Engineer: One tryptophan dominates the surface I'm asking about. It is the only one in the target, an Hpt domain protein from Pseudovibrio, and the chain shown may be one domain of a longer protein. What makes a small helical binder better against that surface?
Target sequence: MQAQELRRTMASSTGSDKSSQEHIRVPNDLSKKVRKMSTIEAAKFDPVKAAEEAIEKLSDKFESWMGSEVDCLKEANQAAQDADFTEETYDSLFRCAHDIKGQAETLGFPLVGRVANNLTLLLVAAKAQETYPKELIAQHVSAINAMISEDARDDTNKLGVALVSRLEEASKPLTQLIDS
Starting binder, 71 residues: SRSEERERIYLRHVGEAVESLVKAYAGELDDDEVIEFVMEDMKLIFKRYGLPYTKRMAKIIRKMILRALSQ

Co-folded model of the target and the binder:
């Protein structure tokens, strides 16, 4: 660790002054940060910026992909609500919810993943009981949409955590009846 | 499938970021130092942009660094 920073900065610039520079101790973390800032000021700025831009573009794609999945969920929910949960509209809604469950944590939205997981459990229970709690289903879809709009991603968002917990609790009368 | 295409796209962007950072360090640092610095930078960048940094992703990134260094 220390040798790499000393190699880059001290050894290349002075020959006879090496022993006096080695007499002056620079803390590793500070020397590392100073060298990174020097790299930014030197003509090596582009590689670090390029790395940050690549990851920023990925983050933008994740948000766009989540938005597309949520749009599909909203459309499928509307169709199921309008058709009174026919087999075809139920299957479409379940598929959208299941796809969101499978992707949300990877795309940076673990709270959405919790709501989608609970929604899939609720839908299975509802179909088995032939009792569709339409308002509760709609509340799950609205919560997912709101979490994307408000960037409520994980447990650091206390309002989002409270919303997920409320939906899970409200669903327990039906979802407790499911045994694997 | 759409899921497979999306995974290929995200691994491509991660790979591009890793290659850029390796290029910034490889002429200046030994391989072990490059691995350590790139792993640290990627973790901080993921955090900055709200991306999950899992153990699986860390293993993938380490493999990408090793591959870039072997060129």
């Amino acid at each position: 660790m220390q040798a790499q920073e000393l190699r880059r900065t001290m050894a290349s610039s002075t020959g006879s002054d090496k022993s006096s520079q080695e007499h002056i101790r620079v803390p590793n973390d500070l020397s590392k940060k100073v060298r990174k800032m020097s790299t930014i000021e030197a003509a090596k700025f582009d590689p670090v910026k390029a790395a940050e831009e690549a990851i920023e573009k990925l983050s933008d794609k994740f948000e766009s992909w989540m938005g597309s999945e949520v749009d599909c969920l909203k459309e499928a929910n509307q169709a199921a609500q309008d058709a009174d949960f026919t087999e075809e509209t139920y299957d479409s809604l379940f598929r959208c919810a299941h796809d969101i469950k499978g992707q949300a944590e990877t795309l940076g939205f673990p709270l959405v993943g919790r709501v989608a997981n609970n929604l899939t459990l609720l839908l299975v229970a509802a179909k088995a009981q032939e009792t569709y709690p339409k308002e509760l289903i709609a509340q799950h879809v609205s919560a997912i949409n709101a979490m994307i709009s408000e960037d409520a991603r994980d447990d650091t968002n206390k309002l989002g955590v409270a919303l997920v917990s409320r939906l899970e609790e409200a669903s327990k009368p039906l979802t407790q009846l499911i045994d694997s | 499938s759409r899921s497979e295409e999306r995974e290929r796209i995200y691994l491509r962007h991660v790979g591009e970021a890793v290659e850029s950072l390796v290029k910034a360090y490889a002429g200046e640092l030994d391989d072990d130092e490059v691995i350590e610095f790139v792993m640290e930078d990627m973790k901080l960048i993921f955090k900055r942009y709200g991306l999950p940094y899992t153990k699986r992703m860390a293993k993938i990134i380490r493999k990408m660094i090793l591959r870039a260094l072997s060129q």

Analyst: Every structure and every effect on binding discussed here comes from a prediction model, not a laboratory test, so whether any of these designs really binds is unknown. The tryptophan is target W65. In the starting model, binder R6 and I9 on helix 1 lie against it, and R2 and R6 form salt bridges with target E69. Further along helix 1, Y10, H13, A17 and L21 follow a greasy strip of target L58, A54, I55, A51 and V48. Binder helix 2 adds I45, F46 and Y49 around target I55, with R48 paired to target E52. The loop after it places L51 and P52 near target F62 and T106.

Engineer: The first step makes two changes, I9R on helix 1 and L29S in the loop after it. What happens?

Analyst: It scores far below the running best, which stays as it was. I9 starts against target K61 and W65, while L29 has no steady target contact. With both changes the model finds no trustworthy placement for the binder, so new contacts can't be read. A likely reason is charge: R9 puts a positive group where a greasy side chain sat, close to the positive K61.

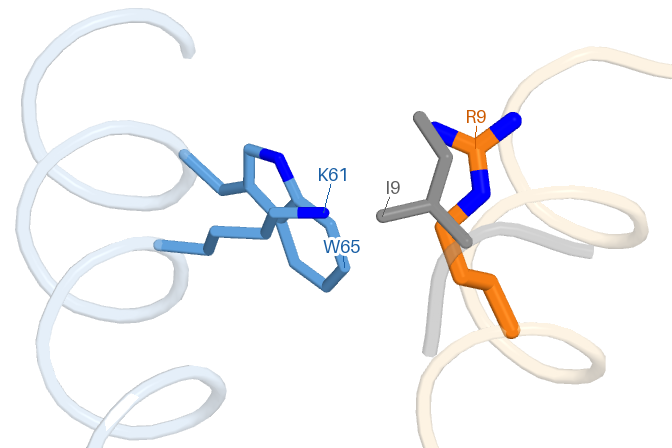
Close-up of I9R, with the old side chain gray, the new one orange, and target K61 and W65 in blue. Throughout, dashed lines are the polar contacts of just the one model drawn; the text counts only contacts that most of the models share.

Engineer: Back on the running best, the next step combines A24Q near the end of helix 1, E28A in the loop and E40R on helix 2. How does it fare?

Analyst: It is predicted to be neutral, and none of the changes is carried forward. Q24 still rests on target P47, as A24 does, although the pose shifts. Positions 28 and 40 have no steady target contact before or after, which may be why so little changes.

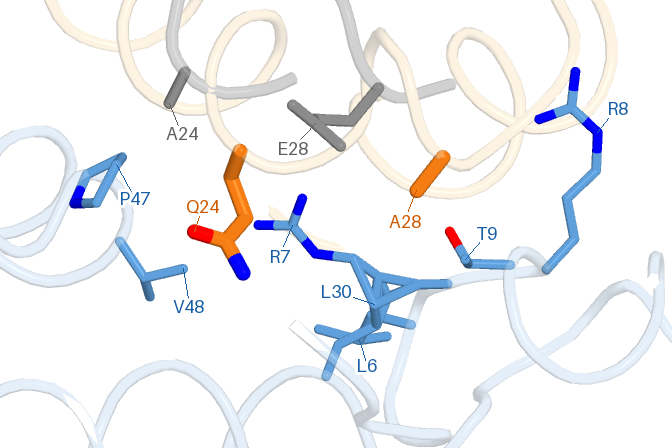
Close-up of A24Q and E28A, with target residues including R7, L30, P47 and V48.

Engineer: Now Y10E and S20G on helix 1, together with Y49N on helix 2?

Analyst: This step is predicted to diminish binding, so the running best stands. Y10 leaves target L58 and F62, and E10 meets W65 instead. G20 loses S20's contact with P47. Y49 sits on target I55 and E56, and its backbone hydrogen-bonds to S59; N49 has only a hydrogen bond to E52. The pose shifts, gaining some greasy contacts but losing R2's salt bridge with E69. Swapping two aromatic side chains for polar ones probably hurts, though the three changes can't be separated.

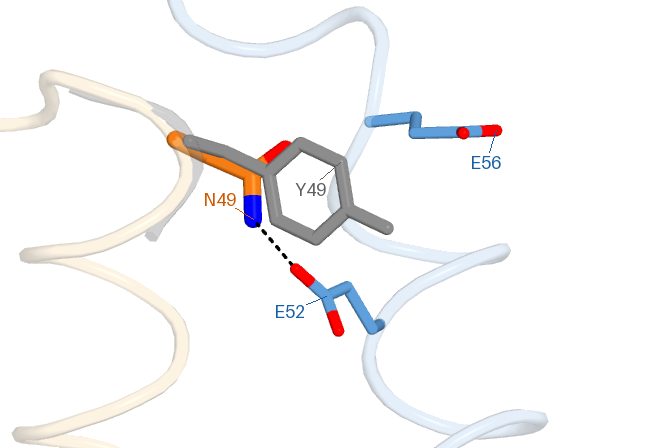
Close-up of Y49N, the old binder laid onto the new pose, with target E52 and E56.

Engineer: What about R6K on helix 1 with E28Y in the loop?

Analyst: It scores below the running best, and neither change is kept. K6 still reaches target W65 and keeps the salt bridge with E69, but R6's hydrogen bond to Q103 becomes simple contact. Y28 gains target I40 and A43, and Y10 gains L107. The contacts don't explain the drop: the new pose touches more of the target, yet is predicted to be worse.

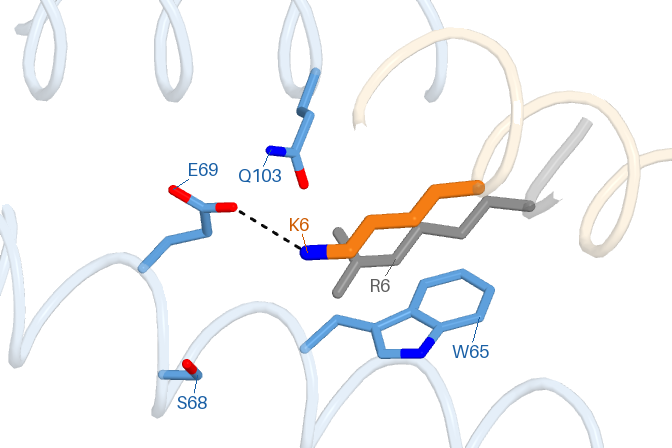
Close-up of R6K, with target W65, S68, E69 and Q103.

Engineer: The next step pairs A17Y, mid helix 1, with E28Q in the loop.

Analyst: Binding is predicted to diminish, and the running best is unchanged. A17 nestles against target A51 and I55. Y17 touches both and adds V48 and E52, while Q28 picks up I40. Elsewhere, L21 loses A51 and F46 loses I55. The bulk of tyrosine may push neighboring side chains off the surface, but E28Q changes at the same time.

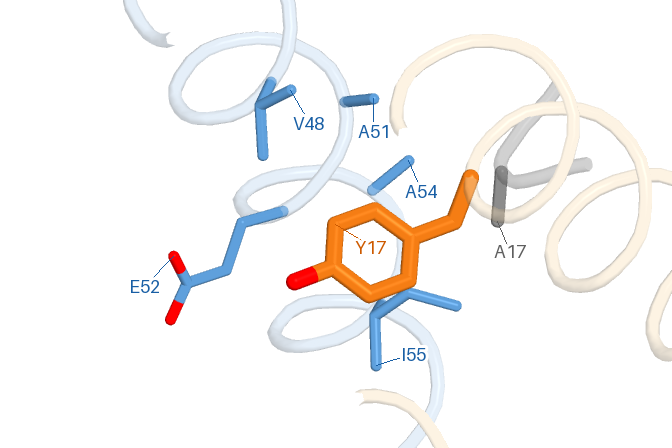
Close-up of A17Y, with target V48, A51, E52, A54 and I55.

Engineer: And K23R with A24G, neighbors near the end of helix 1?

Analyst: This step is predicted to boost binding, and both changes carry forward into a new running best. K23 has no steady target contact; R23 lies against target F45. G24 gives up A24's contact with P47, but its backbone hydrogen-bonds to target K36. Arginine's flat charged group may suit the aromatic F45, though the pair isn't split.

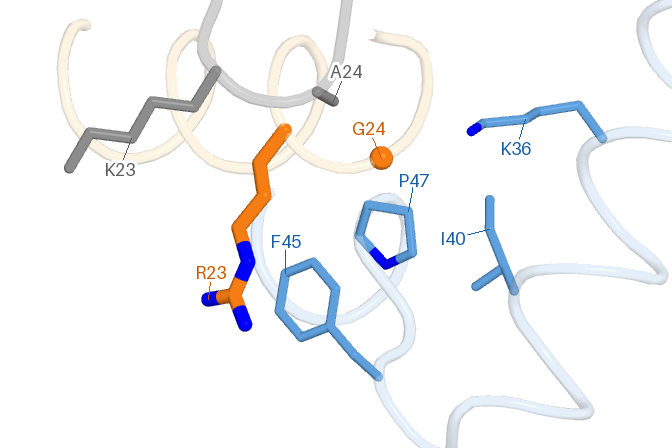
Close-up of A24G and K23R, with target K36, I40, F45 and P47.

Engineer: On that new running best, consider S20F on helix 1 and E36K on helix 2.

Analyst: The result is about level, so neither change is adopted. S20 only grazes target F45, P47, A50 and A51, whereas F20 sits firmly on F45, A50 and A51. Binder E36 lies near target D29, a clash of like charges, and K36 has no steady contact. Relieving that clash seems to be worth little here, perhaps because it lies at the edge.

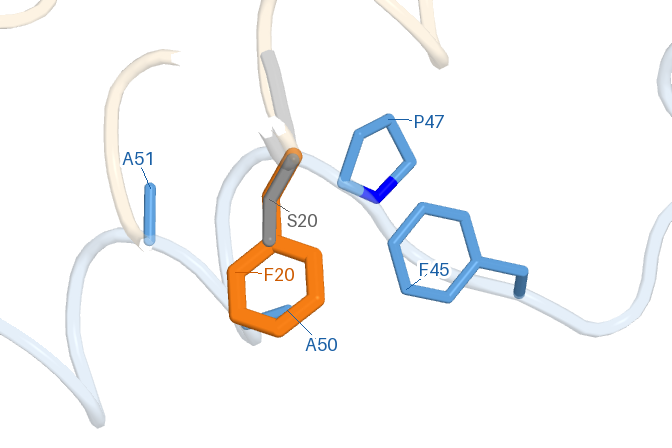
Close-up of S20F, with target F45, P47, A50 and A51.

Engineer: Next, Y10Q on helix 1 and Y49F on helix 2.

Analyst: It scores above the running best, and both changes carry forward. Q10 keeps target L58 and F62. F49 keeps E52, I55 and E56, along with the backbone hydrogen bond to S59. H13 gains a hydrogen bond to the backbone of target A54. Phenylalanine holds on to the ring while shedding a polar hydroxyl, which plausibly suits the greasy I55, but the gain can't be assigned to either change alone.

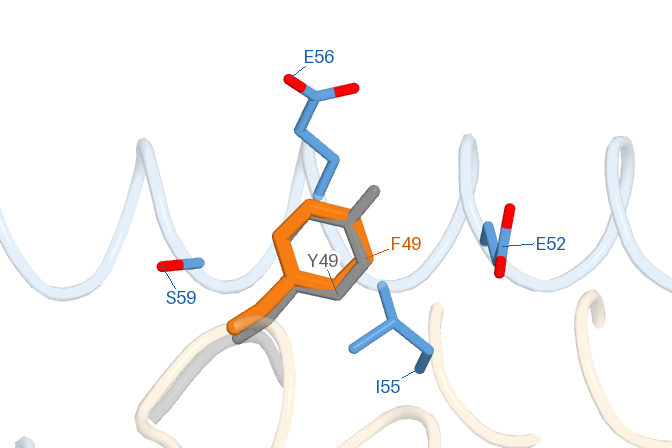
Close-up of Y49F, with target E52, I55, E56 and S59.

Engineer: How about F46E on helix 2 and P52Y in the following loop?

Analyst: The pair is predicted to be strongly deleterious, and the running best stays. F46 covers target I55, while E46 has no steady contact. P52 sits on T106; Y52 moves to E105. The pose shifts, I45 loses A51, and a new salt bridge between R2 and target D99 doesn't rescue it. A charged side chain is a poor replacement for a greasy one beside I55, which may account for part of the loss.

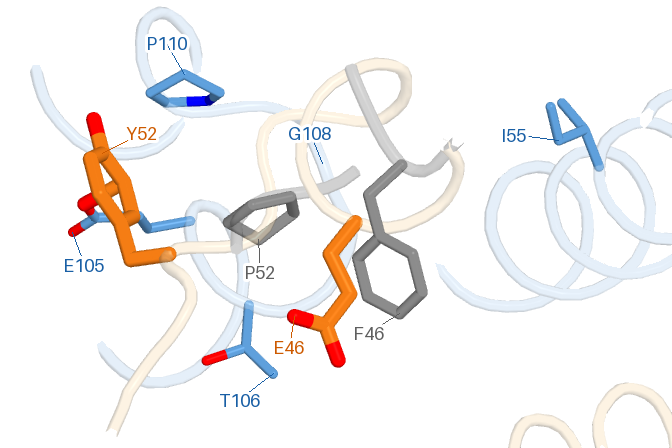
Close-up of P52Y and F46E, with target I55, E105, T106, G108 and P110.

Engineer: Then R2M at the start of helix 1, with E28F in the loop?

Analyst: Neutral, by prediction, and the running best is kept. M2 loses the salt bridge with target E69 and finds no steady contact. F28 goes from E28's faint touch on K32 to firm contact with K33, K36 and M37. The loss and the gain may cancel, but the two aren't tested apart.

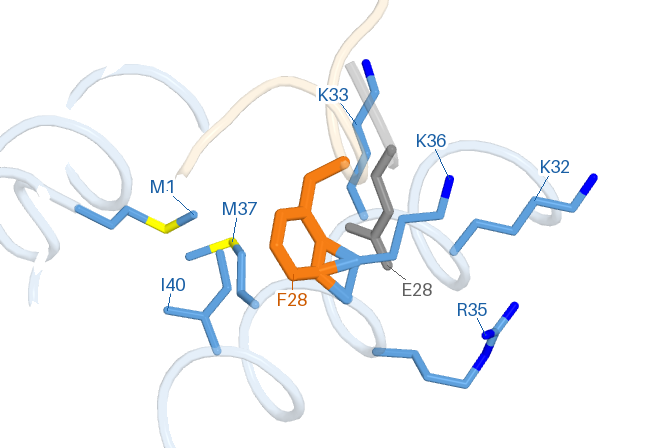
Close-up of E28F, the old binder laid onto the new pose, with target residues including K32, K33, K36 and M37.

Engineer: The next step returns to position 9 with I9L, alongside E28R.

Analyst: There is no meaningful change, and the running best holds. I9 touches target K61 and W65; L9 touches L58 and K61. R28 loses the faint contact with K32, and in the shifted pose R6 loses its salt bridge with E69. Leucine is as greasy as isoleucine and similar in size, which probably explains the tolerance.

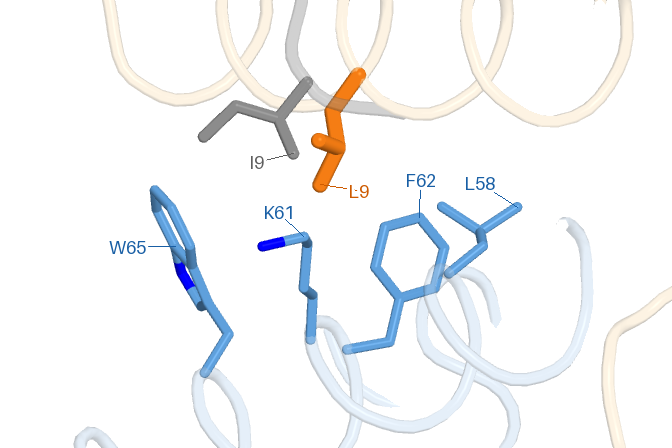
Close-up of I9L, with target L58, K61, F62 and W65.

Engineer: Now three changes together: R6I and S20A on helix 1, and A26R in the loop.

Analyst: The trio is predicted to be beneficial, and all three carry forward as the new running best. R6 has W65, a salt bridge with E69 and a hydrogen bond to Q103. I6 trades the polar bonds for contact with F62, W65, Q103 and L107. A20 grazes the same residues as S20, and R26 loses A26's backbone hydrogen bond to K36. R2 and E5 now reach W65, although R12 comes near the like-charged K61. A greasy side chain plausibly fits the F62, W65 and L107 patch better, but the credit isn't isolated.

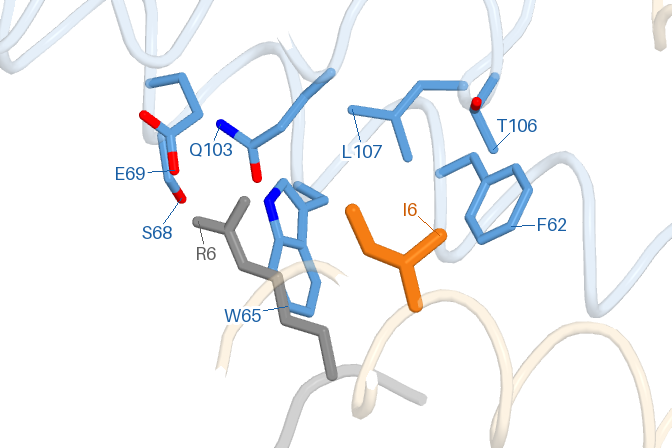
Close-up of R6I, with target residues including F62, W65, E69, Q103 and L107.

Engineer: From there, H13Y on helix 1 and R67E on helix 3?

Analyst: It scores about the same as the running best, which remains in place. H13 touches target K57, L58 and K61 and hydrogen-bonds to K61. Y13 drops that bond but keeps the three contacts and adds A54. Position 67 has no steady target contact either way. The ring's broad contact may make up for the lost bond.

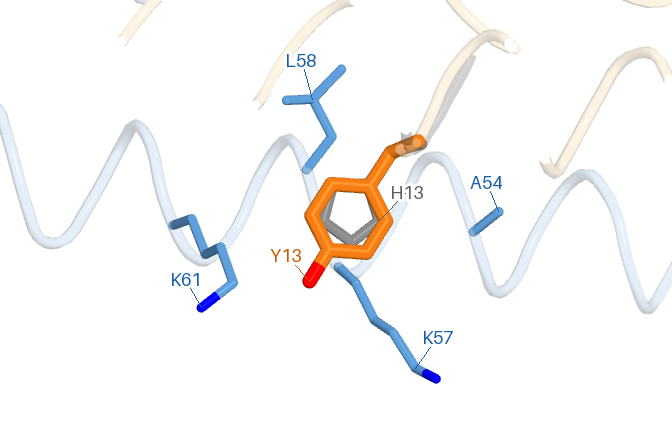
Close-up of H13Y, with target A54, K57, L58 and K61.

Engineer: Next come E5D and A20V on helix 1, with M42K on helix 2.

Analyst: This scores far below the running best, so none is kept. D5 loses W65 and K42 loses I55, while V20 gains firmer contact with F45 and A50. The pose shifts, and R23 comes off F45. A charged lysine is likely a poor partner for the greasy I55, but the three changes can't be told apart.

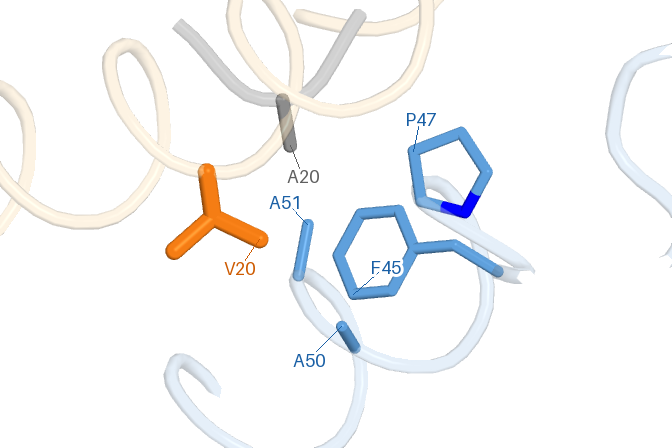
Close-up of A20V, with target F45, P47, A50 and A51.

Engineer: What of I9L and E16D on helix 1 with L51I in the loop after helix 2?

Analyst: All told, it is predicted to be neutral, and the running best is unchanged. L9 keeps F62 and W65, D16 keeps a faint touch on A54, and I51 keeps L58, S59 and F62. I6 loses Q103, while P52 gains G108. Each swap preserves the chemical character of its side chain, which probably explains the small effect.

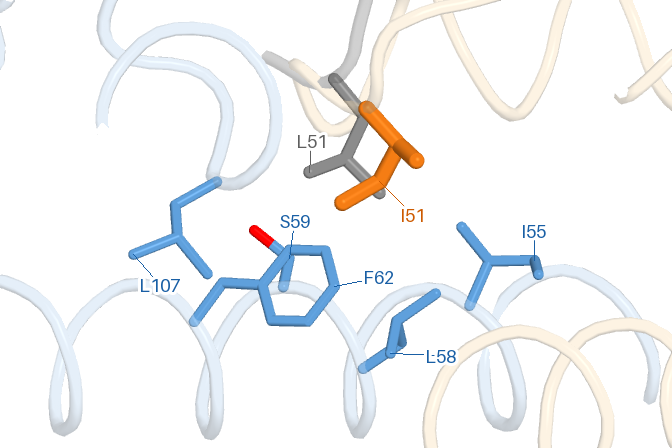
Close-up of L51I, with target I55, L58, S59, F62 and L107.

Engineer: H13Y comes up again, this time with R48K on helix 2.

Analyst: Again the score is level, and neither change is adopted. Y13 keeps K57, L58 and K61 without the hydrogen bond to K61. K48 retains the salt bridge that R48 makes with target E52. Keeping the positive charge opposite E52 is probably what matters at position 48.

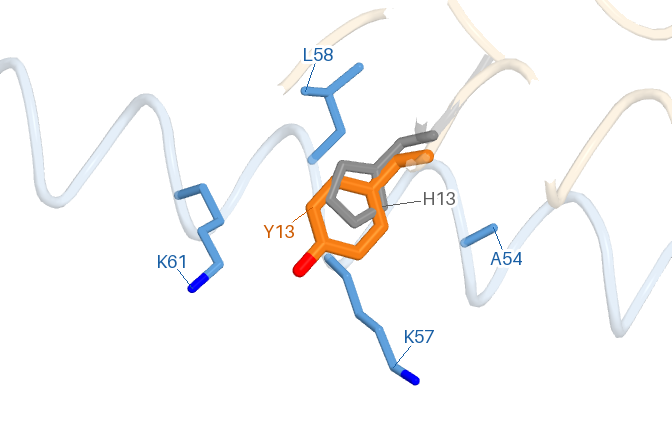
Close-up of H13Y in the step with R48K, with target A54, K57, L58 and K61.

Engineer: And I9M and A17R on helix 1, with E28K in the loop?

Analyst: The step is predicted to be severely deleterious, and the running best stands. I9 starts on F62 and W65, A17 on A51 and I55, and E28 on nothing steady. The model gives no reliable pose for the variant, so its contacts can't be compared. A long, charged arginine probably fits badly where a small alanine meets A51 and I55, though M9 and K28 are present too.

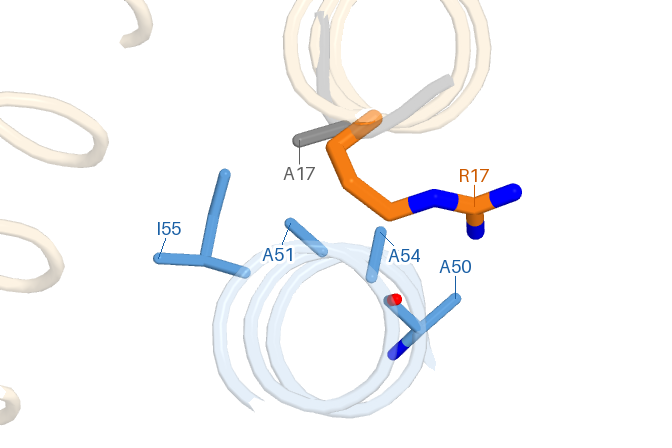
Close-up of A17R, the variant laid onto the earlier design's pose, with target A50, A51, A54 and I55.

Engineer: Which design stands as the overall best, and what does it carry?

Analyst: It is the one with R6I, Y10Q, S20A, K23R, A24G, A26R and Y49F, predicted to be far better than the start, with a confidently modelled interface.
Final binder: SRSEEIERIQLRHVGEAVEALVRGYRGELDDDEVIEFVMEDMKLIFKRFGLPYTKRMAKIIRKMILRALSQ

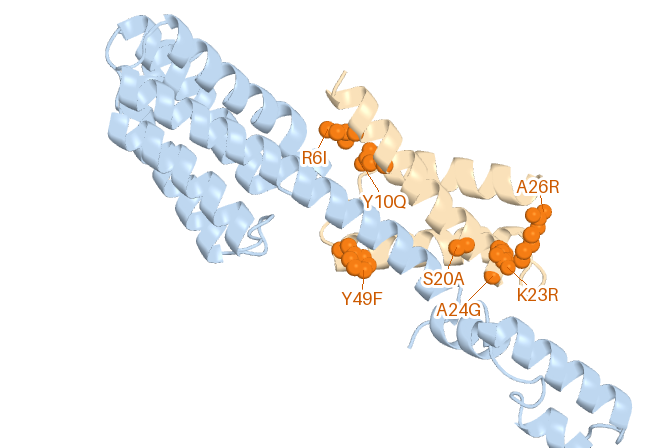
The whole final complex, target pale blue and binder pale orange, with the side chains that differ from the start as orange spheres.

Engineer: So what does this target want from a binder?

Analyst: The predictions favor greasy side chains at positions 6 and 9 over target F62 and W65. Leucine does as well as isoleucine at 9, while the step with arginine there fails badly. Position 17 favors a small residue against A51 and I55: both larger replacements sit in losing steps. On helix 2, keep M42, I45 and F46 greasy around I55, an aromatic at 49 with its backbone bonded to S59, and a positive charge at 48 facing E52. L51 can become isoleucine. R23 against F45 looks useful, but it arrived with A24G.

Other positions are looser. H13 accepts tyrosine, and the salt bridge from R2 to E69 seems dispensable, at least alongside E28F. Position 20 tolerates alanine or phenylalanine; valine appears only in a losing trio. Position 28 takes several residues without clear gain. Above all, avoid putting charge against the greasy I55 strip, and don't count contacts alone: R6K and A17Y both come with new ones, and both steps are predicted to be worse.